The target was an RNA pyrophosphohydrolase from a Gammaproteobacteria bacterium; the chain modelled may be one domain of it. The site poses a mixed chemical problem. Aromatic and aliphatic side chains offer greasy surface, but acidic and basic residues are scattered among them, so a binder must bury nonpolar groups without stranding a charge or setting like charges together. The binder was a 63-residue minibinder that meets the site with two helices. Structures and outcomes alike were computed, not measured, and any of them may be mistaken; whether any of these designs really binds is unknown.

Target sequence: MSRSFQNRGINTNLTSLSYRPAIGIVVVNARDQVLIGRRNDMVDQWQFPQGGIDPDESPSGAALRELTEETGICQGSVEILGFTQQYIKYDYPSSVIQELNVKKTWRYAGQQLQFFLLRYHGSDESIDVQNVPNPEFDAWKWVDYWEPLRLIVEFKHDLYHRALTELAPYLRLAVNP

Starting binder sequence: MSENEKKYTEEELERLADAIVNLGAVIKELASSSNDEEQQEKLKKLEEKYDATRKRFDEALEQ

Predicted starting complex, target first:
């Protein structure tokens, strides 16, 4: 009985100070295909929508707000099927951290994300990644559920593998109630 | 009423840093794979975006 707080205290303190809290968004259509966007700040690089959590904002509130901000999808056209139970951390490459810290202005070692699985009920024509205030994507597409693992930059592969693995059962539960 | 440039917010700094991280990683991945014309052209475009993004990030830090 004397060990109950050891893991919580250690993990929580280190994570809160050095990892930026954020959410990731896995939107699925009726065929269980997932939405990915092509980053407008790179060349031919695709990822899930993601964004930071504002102060006083719940993770689910952040996910719905970021969905609309990045894809134009109305919050009323999605249903939350599930979400990852813990934040999943990823580290920035150490060489890049060293470059960012030359001026001692960057203090994040990486990010920690909670992923949300959202069922989309709308039409493809209602998705618009460019007619939004601050576009981050210049294209979007549906791909098979596991395909993002083949497309994502290597240092995010473990993040995506863990998130998609944890979320996949929610698709089966929704189909076989 | 000062509408003059806050050229870069804290959110934009974070996005520039994220872009630098992602560009650097992809450049490294492509540079280590087999050589062909399409890959070389893509690598050159990515390096150009990296240099431009790094320049913007350095500018944002100076304001």
């Amino acid at each position: 009985m004397s060990r109950s707080f050891q893991n919580r205290g250690i993990n929580t303190n280190l994570t809160s100070l050095s990892y930026r809290p954020a959410i990731g968004i896995v939107v699925v259509n009726a065929r269980d295909q997932v939405l990915i966007g092509r980053r407008n700040d790179m060349v031919d690089q695709w990822q899930f929508p993601q964004g930071g959590i504002d102060p006083d904002e719940s993770p689910s509130g952040a996910a719905l707000r970021e969905l609309t901000e990045e894809t134009g999808i109305c919050q009323g056209s999605v249903e939350i099927l599930g979400f990852t139970q813990q934040y999943i951390k990823y580290d920035y490459p150490s060489s890049v951290i060293q470059e960012l810290n030359v001026k001692k202005t960057w203090r994040y070692a990486g990010q920690q994300l909670q992923f949300f699985l959202l069922r989309y009920h709308g039409s493809d024509e209602s998705i618009d990644v460019q007619n939004v205030p601050n576009p981050e994507f210049d294209a979007w597409k549906w791909v098979d559920y596991w395909e993002p693992l083949r497309l994502i930059v290597e240092f995010k592969h473990d993040l995506y593998h863990r998130a998609l693995t944890e979320l996949a059962p929610y698709l089966r539960l929704a189909v076989n109630p | 009423m000062s509408e003059n440039e806050k050229k870069y917010t804290e959110e934009e700094l974070e996005r520039l840093a994220d872009a630098i991280v992602n560009l650097g990683a992809v450049i490294k991945e492509l540079a280590s794979s087999s050589n062909d014309e399409e890959q070389q052209e893509k690598l050159k475009k990515l390096e150009e975006k990296y240099d431009a993004t790094r320049k913007r990030f350095d500018e944002a830090l100076e304001q």

In the starting model, helix 1 of the binder placed V21 against target residues Y92, P93, V96 and F155, with A17 on L100 and V26 on M42, Q45 and V153. Around them, binder E14, R15 and D18 paired with target R20, E136 and R39. On helix 2, K42, L46 and K49 covered the target's M42-V43 loop, while R54 paired with E99 and F57 and L61 met L100 and K103. Each round changed three binder residues of the parent sequence, the best design so far.

Round 1

For the L13->K/R15->M/D18->F variant, the interface with the target was predicted to bind far worse. In the parent sequence, R15 paired with target E136 and D18 with R39, while L13 sat only loosely near W106. The model found no reliable placement for the variant, so its new contacts cannot be read. Losing two salt bridges at once may have contributed. The parent sequence was kept.

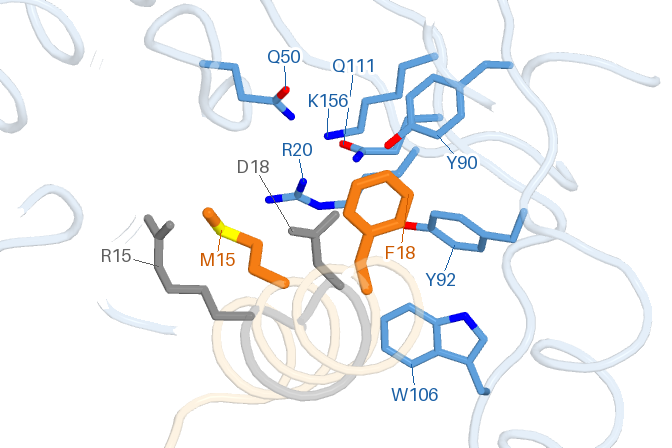
Binder changes D18->F and R15->M laid onto the earlier pose, near target R20, Y92, W106 and K156, with the old side chains gray, the new ones orange and the target's residues blue. Dashes in these pictures mark polar contacts in a single prediction; only those that persist from model to model count as bonds in the text.

Round 2

The next variant carried R15->Y/K42->L/F57->I, and was predicted to bind the target far less tightly than the parent sequence. R15 had paired with target E136, K42 had paired with D44 while lying over V43, and F57 had rested on L100. Again no dependable pose emerged. Two of the changes removed a charge that had an opposite partner, a plausible but unproven cause. The parent sequence stood.

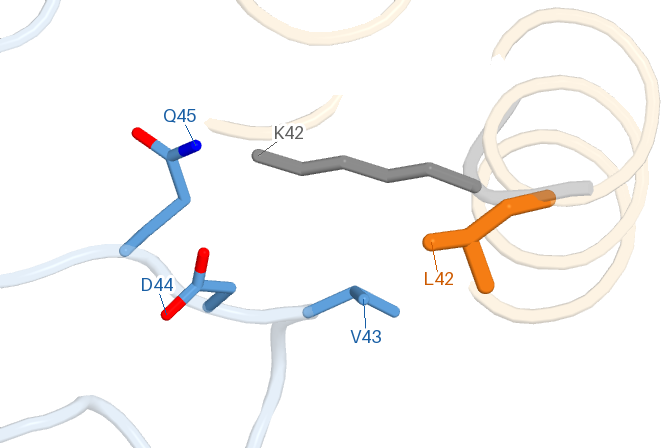
Binder change K42->L laid onto the earlier pose, beside target V43, D44 and Q45.

Round 3

L13->Q/A17->V/K49->R was checked in silico and looked like a wash. Q13 stayed at the edge of target W106, as L13 had. V17 reached Y92 and W106 as well as the L100 that A17 had touched. R49 gave up K49's packing on M42 and V43, but hydrogen-bonded to the backbone of N40 and M42 and lay against D41. Gains and losses may have offset each other. The parent sequence was not replaced.

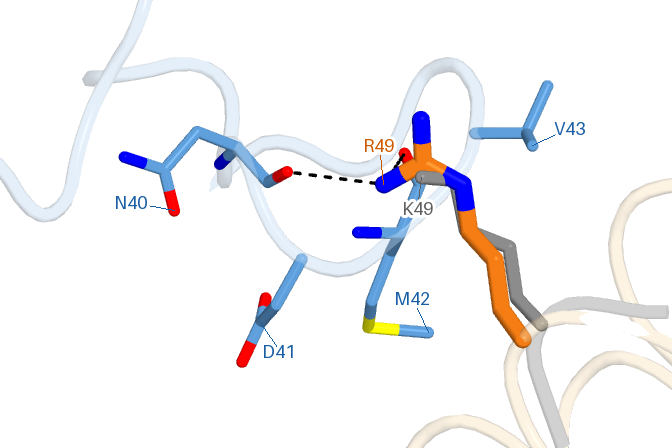
Binder change K49->R beside target N40, D41, M42 and V43.

Round 4

With E14->R/E29->G/K49->G, the binder was predicted to hold the target far less firmly. E14 had formed a salt bridge with target R20 and lain against W106; K49 had covered M42 and V43; E29 had sat near E154, a like charge. The variant gave no trustworthy pose. An arginine at position 14 would probably face R20 with the same charge, and glycine has no side chain to replace lysine's packing. The parent sequence was retained.

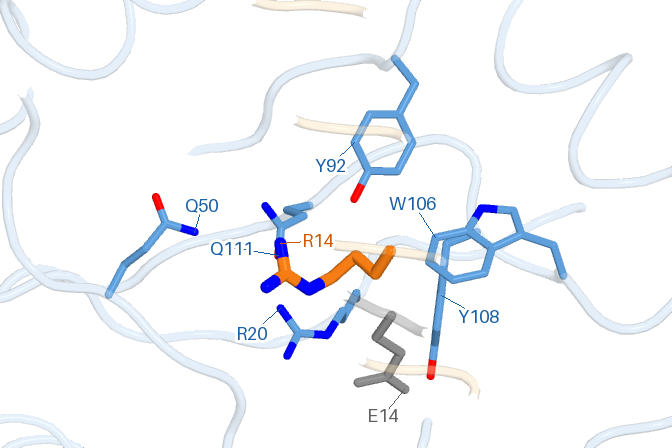
Binder change E14->R near target R20, W106, Y108 and Q111.

Round 5

After E14->T/V21->M/L23->Q, the binder was predicted to hold on to the target far more tightly than the parent sequence did. T14 kept contact with target R20 but lost the salt bridge and the W106 contact. M21 stayed on Y92, P93 and F155, exchanging V96 for Y90. Q23 still lay on M42 and added a hydrogen bond to the backbone of D41. Elsewhere, binder E10 paired with R107 and L46 reached M42. The polar Q23 may suit the exposed loop better than leucine, but the three changes were not separated. This variant became the parent sequence.

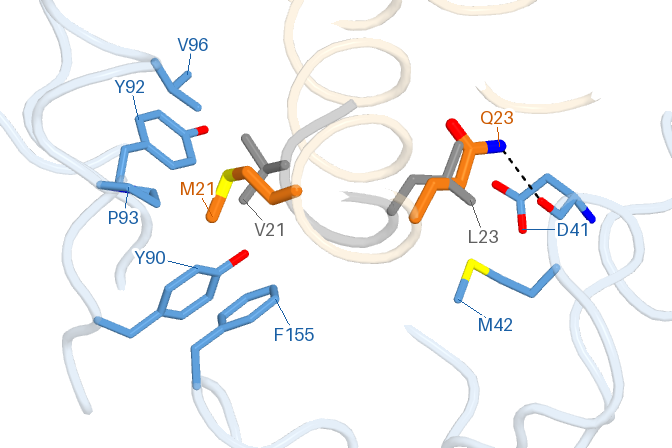
Binder changes V21->M and L23->Q beside target D41, M42, Y90, Y92, P93 and F155.

Round 6

Swapped into the parent sequence, D18->S/N22->F/R54->Y was predicted to impair binding to the target severely. D18 had paired with target R39 and K156 and hydrogen-bonded to Y90; S18 made only marginal contacts. F22 spread over more residues than N22 had, including Q45, V153 and K156. Y54 lost R54's salt bridge with E99. The added aromatic contact apparently did not repay the lost charge pairs. The parent sequence was unchanged.

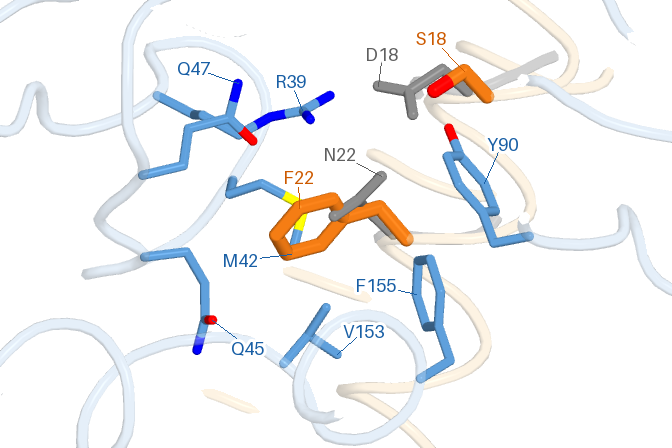
Binder changes N22->F and D18->S near target R39, M42, Y90, V153 and F155.

Round 7

For the M21->I/K49->L/D58->K variant, the interface was predicted to bind no differently. I21 kept target Y92, P93 and F155 and traded Y90 for V96. L49 retained only M42, losing K49's contacts with D41 and V43 and its hydrogen bond to the backbone of N40. K58 removed a like-charge approach to E99 but made no steady contact of its own. Position 21 seems to accept either aliphatic shape. The parent sequence remained.

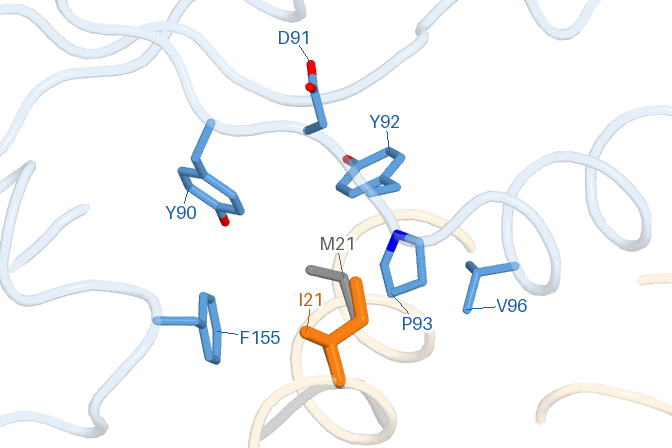
Binder change M21->I beside target Y90, Y92, P93, V96 and F155.

Round 8

The variant with A17->I/N22->S/A25->T was predicted to bind the target more tightly than the parent sequence, a plain gain. A17 had only brushed target V96, whereas I17 lay on Y92, V96, L100 and W106. S22 hydrogen-bonded to R39 and kept M42, though it gave up F155. T25 moved from F155 to V153. The larger aliphatic side chain at 17 is a likely contributor, though nothing isolates it. This variant became the new parent sequence.

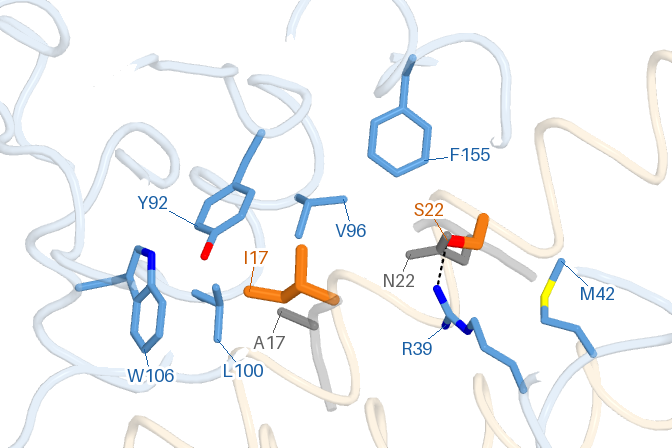
Binder changes N22->S and A17->I near target R39, M42, Y92, V96, L100 and W106.

Round 9

V26->L/E29->D/A60->G was checked in silico and looked like a severe downgrade. L26 kept target Q45 but lost M42, and binder L46 lost M42 too. D29 remained near E154 with the same unfavorable charge, and G60 preserved the backbone hydrogen bond to K104. The weaker packing around M42 may explain part of the drop. The parent sequence was kept.

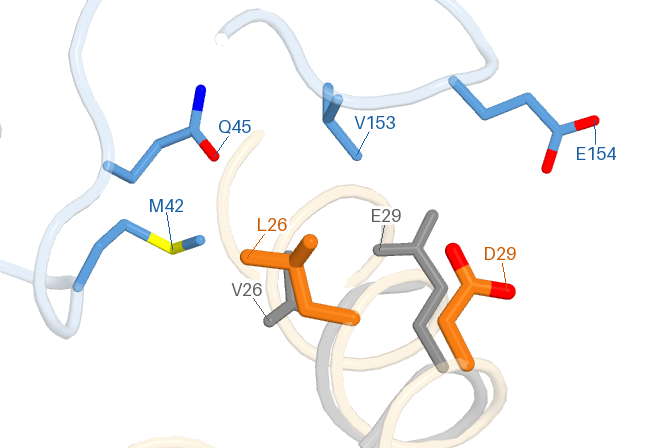
Binder changes V26->L and E29->D near target M42, Q45, V153 and E154.

Round 10

With T14->M/K49->R/R54->D, the binder was predicted to hold the target less firmly. M14 gained target W106 but lost T14's hydrogen bond to R20. R49 hydrogen-bonded to the backbone of M42 in place of K49's packing on D41, M42 and V43. D54 paired with R3 instead of E99. Trading polar and packing contacts for these substitutes seems to have been a poor exchange. The parent sequence stayed.

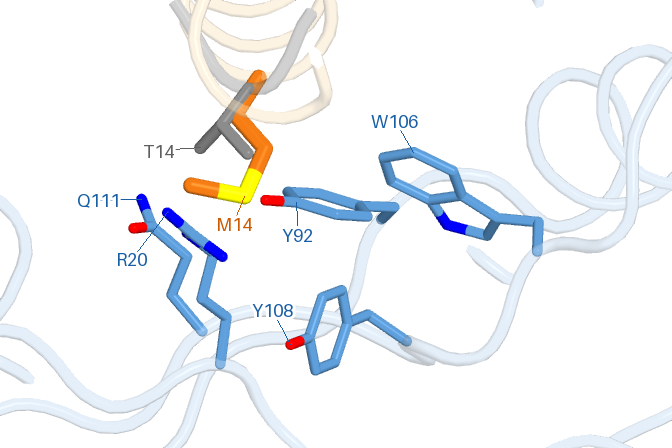
Binder change T14->M beside target R20, W106, Y108 and Q111.

Round 11

After M21->Y/S22->E/E29->K, the binder was predicted to hold on to the target more loosely than the parent sequence did. Y21 kept target Y92, P93 and F155 but lost Y90. E22 paired with R39 and K156 and touched V153 and F155, while K29 lost the like-charge approach to E154 and found no steady partner. These contacts do not explain the result, since E22 appeared to gain. The parent sequence stood.

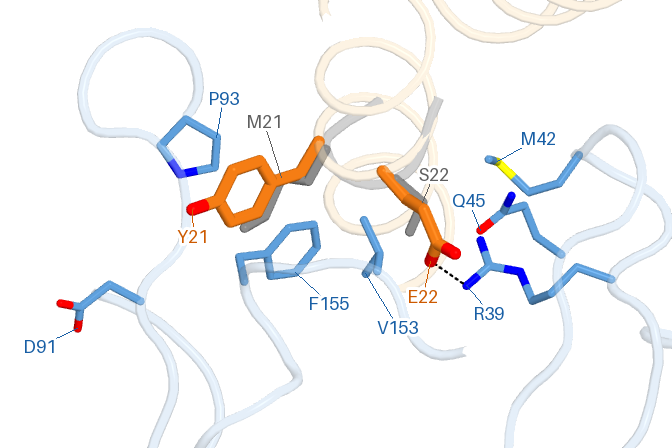
Binder changes S22->E and M21->Y near target R39, M42, P93, V153 and F155.

Round 12

Swapped into the parent sequence, V26->E/R54->V/E62->K was predicted to impair binding to the target severely. V26 had rested on target M42 and Q45, and R54 had paired with E99; E26 and V54 made no steady contact. K62 also lost E62's slight touch on K103. A charge in a greasy position and a greasy residue in a charged one is a reasonable explanation. The parent sequence was retained.

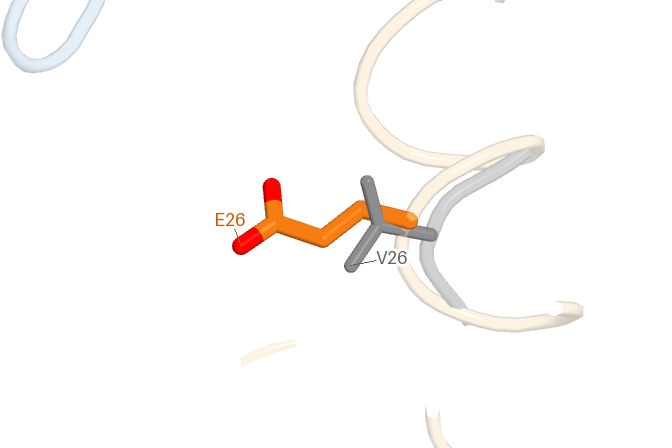
Binder change V26->E, with the old binder laid onto the new pose and no target residue close enough to be drawn.

Round 13

For the E11->M/D51->A/E62->A variant, the interface was predicted to bind no differently. E11 had sat near target E66, a like charge, D51 had touched nothing steadily, and E62 had only grazed K103. None of the replacements made a steady contact. Positions contributing so little probably had little to lose. The parent sequence was not replaced.

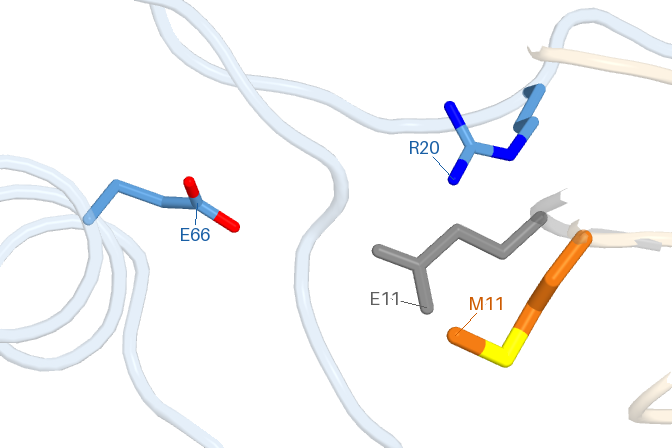
Binder change E11->M near target R20 and E66.

Round 14

The variant with E10->L/E29->D/K45->R was predicted to bind the target far less tightly than the parent sequence. E10 had paired with target R107 and hydrogen-bonded to Y108; K45 had lain on V43. No reliable pose came back, so the new contacts are unknown. Leucine cannot replace E10's charge, which may matter here. The parent sequence remained.

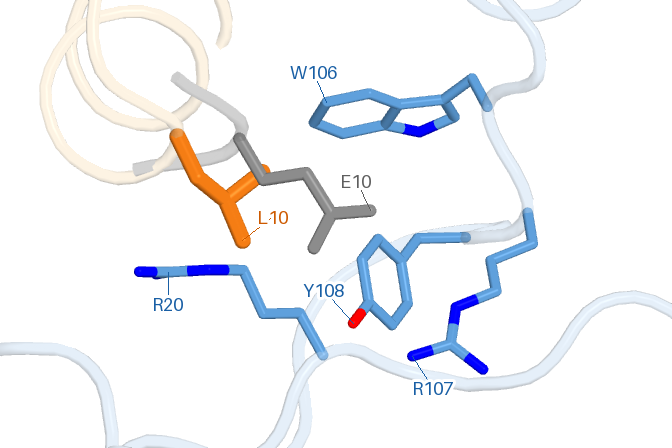
Binder change E10->L near target R20, W106, R107 and Y108.

Round 15

A19->L/L46->A/L61->Y was checked in silico and looked like a severe downgrade. L19 newly lay on target D41 and M42, and Y61 kept E99, L100 and K103 while adding a hydrogen bond to the backbone of E99. A46, however, lost M42 and barely met V43. The shortened side chain at 46 is one candidate cause. The parent sequence was unchanged.

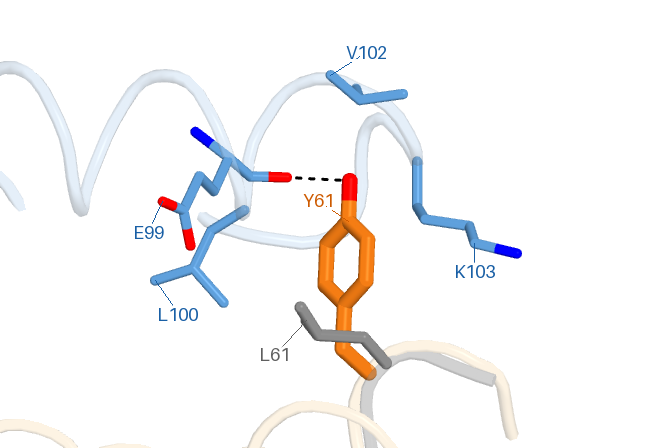
Binder change L61->Y beside target E99, L100, V102 and K103.

Round 16

With E11->S/K49->M/L61->D, the binder was predicted to hold the target far less firmly. S11 gained a hydrogen bond to target R20, and M49 kept K49's contacts with D41, M42 and V43. D61 held only K103, losing E99 and L100. An acid is poorly suited to packing on leucine and sits badly near E99, so position 61 is a plausible weak point. The parent sequence was kept.

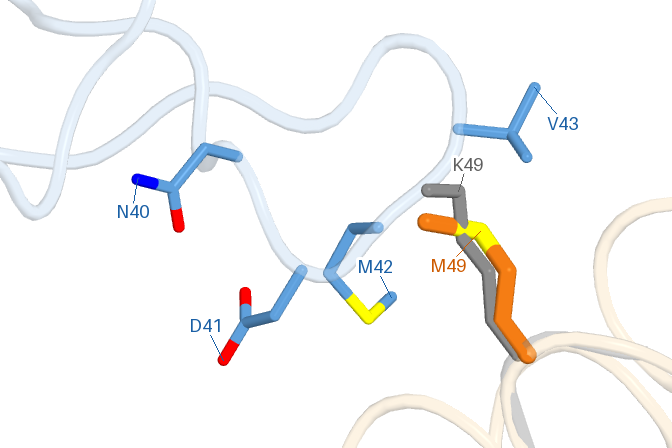
Binder change K49->M beside target N40, D41, M42 and V43.

The best design overall was therefore the one from round 8, carrying E14->T/A17->I/V21->M/N22->S/L23->Q/A25->T. It was predicted to bind far better than the starting binder.

Final binder sequence: MSENEKKYTEEELTRLIDAIMSQGTVIKELASSSNDEEQQEKLKKLEEKYDATRKRFDEALEQ

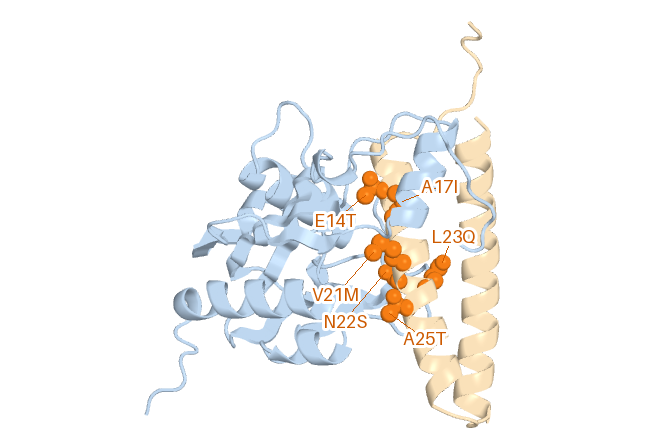
The whole final complex, with the target pale blue, the binder pale orange and the side chains that differ from the start as orange spheres.

What this target wants from a binder

The predictions favor a nonpolar stripe on helix 1. Position 17 faces target Y92, V96, L100 and W106 and seems to suit a branched aliphatic side chain, isoleucine above all. Position 21 wants a flexible or branched aliphatic one against Y92, P93 and F155; methionine and isoleucine looked interchangeable, while tyrosine appeared only in a weaker set. Valine at 26 is best left alone, since both leucine and glutamate came with large losses.

Polar and charged groups belong around that stripe. The predictions favor an acid at 10 for R107, an acid at 18 for R39 and K156, and small polar residues at 14 and 22, near R20 and R39. Glutamine at 23 suits the D41-M42 loop.

On helix 2, L46 should stay large enough to cover M42 and V43, L61 should stay nonpolar, and R54 should keep its partner E99. Position 49 is more forgiving: arginine and leucine each appeared in a neutral set, although arginine, methionine and glycine also appeared in losing ones.

The things to avoid are acids in nonpolar positions, the loss of paired charges, and the assumption that more contacts mean tighter binding. Relieving a like-charge approach, as at 11, 29 or 58, brought no predicted gain. Because changes were made three at a time, these lessons about single positions remain tentative.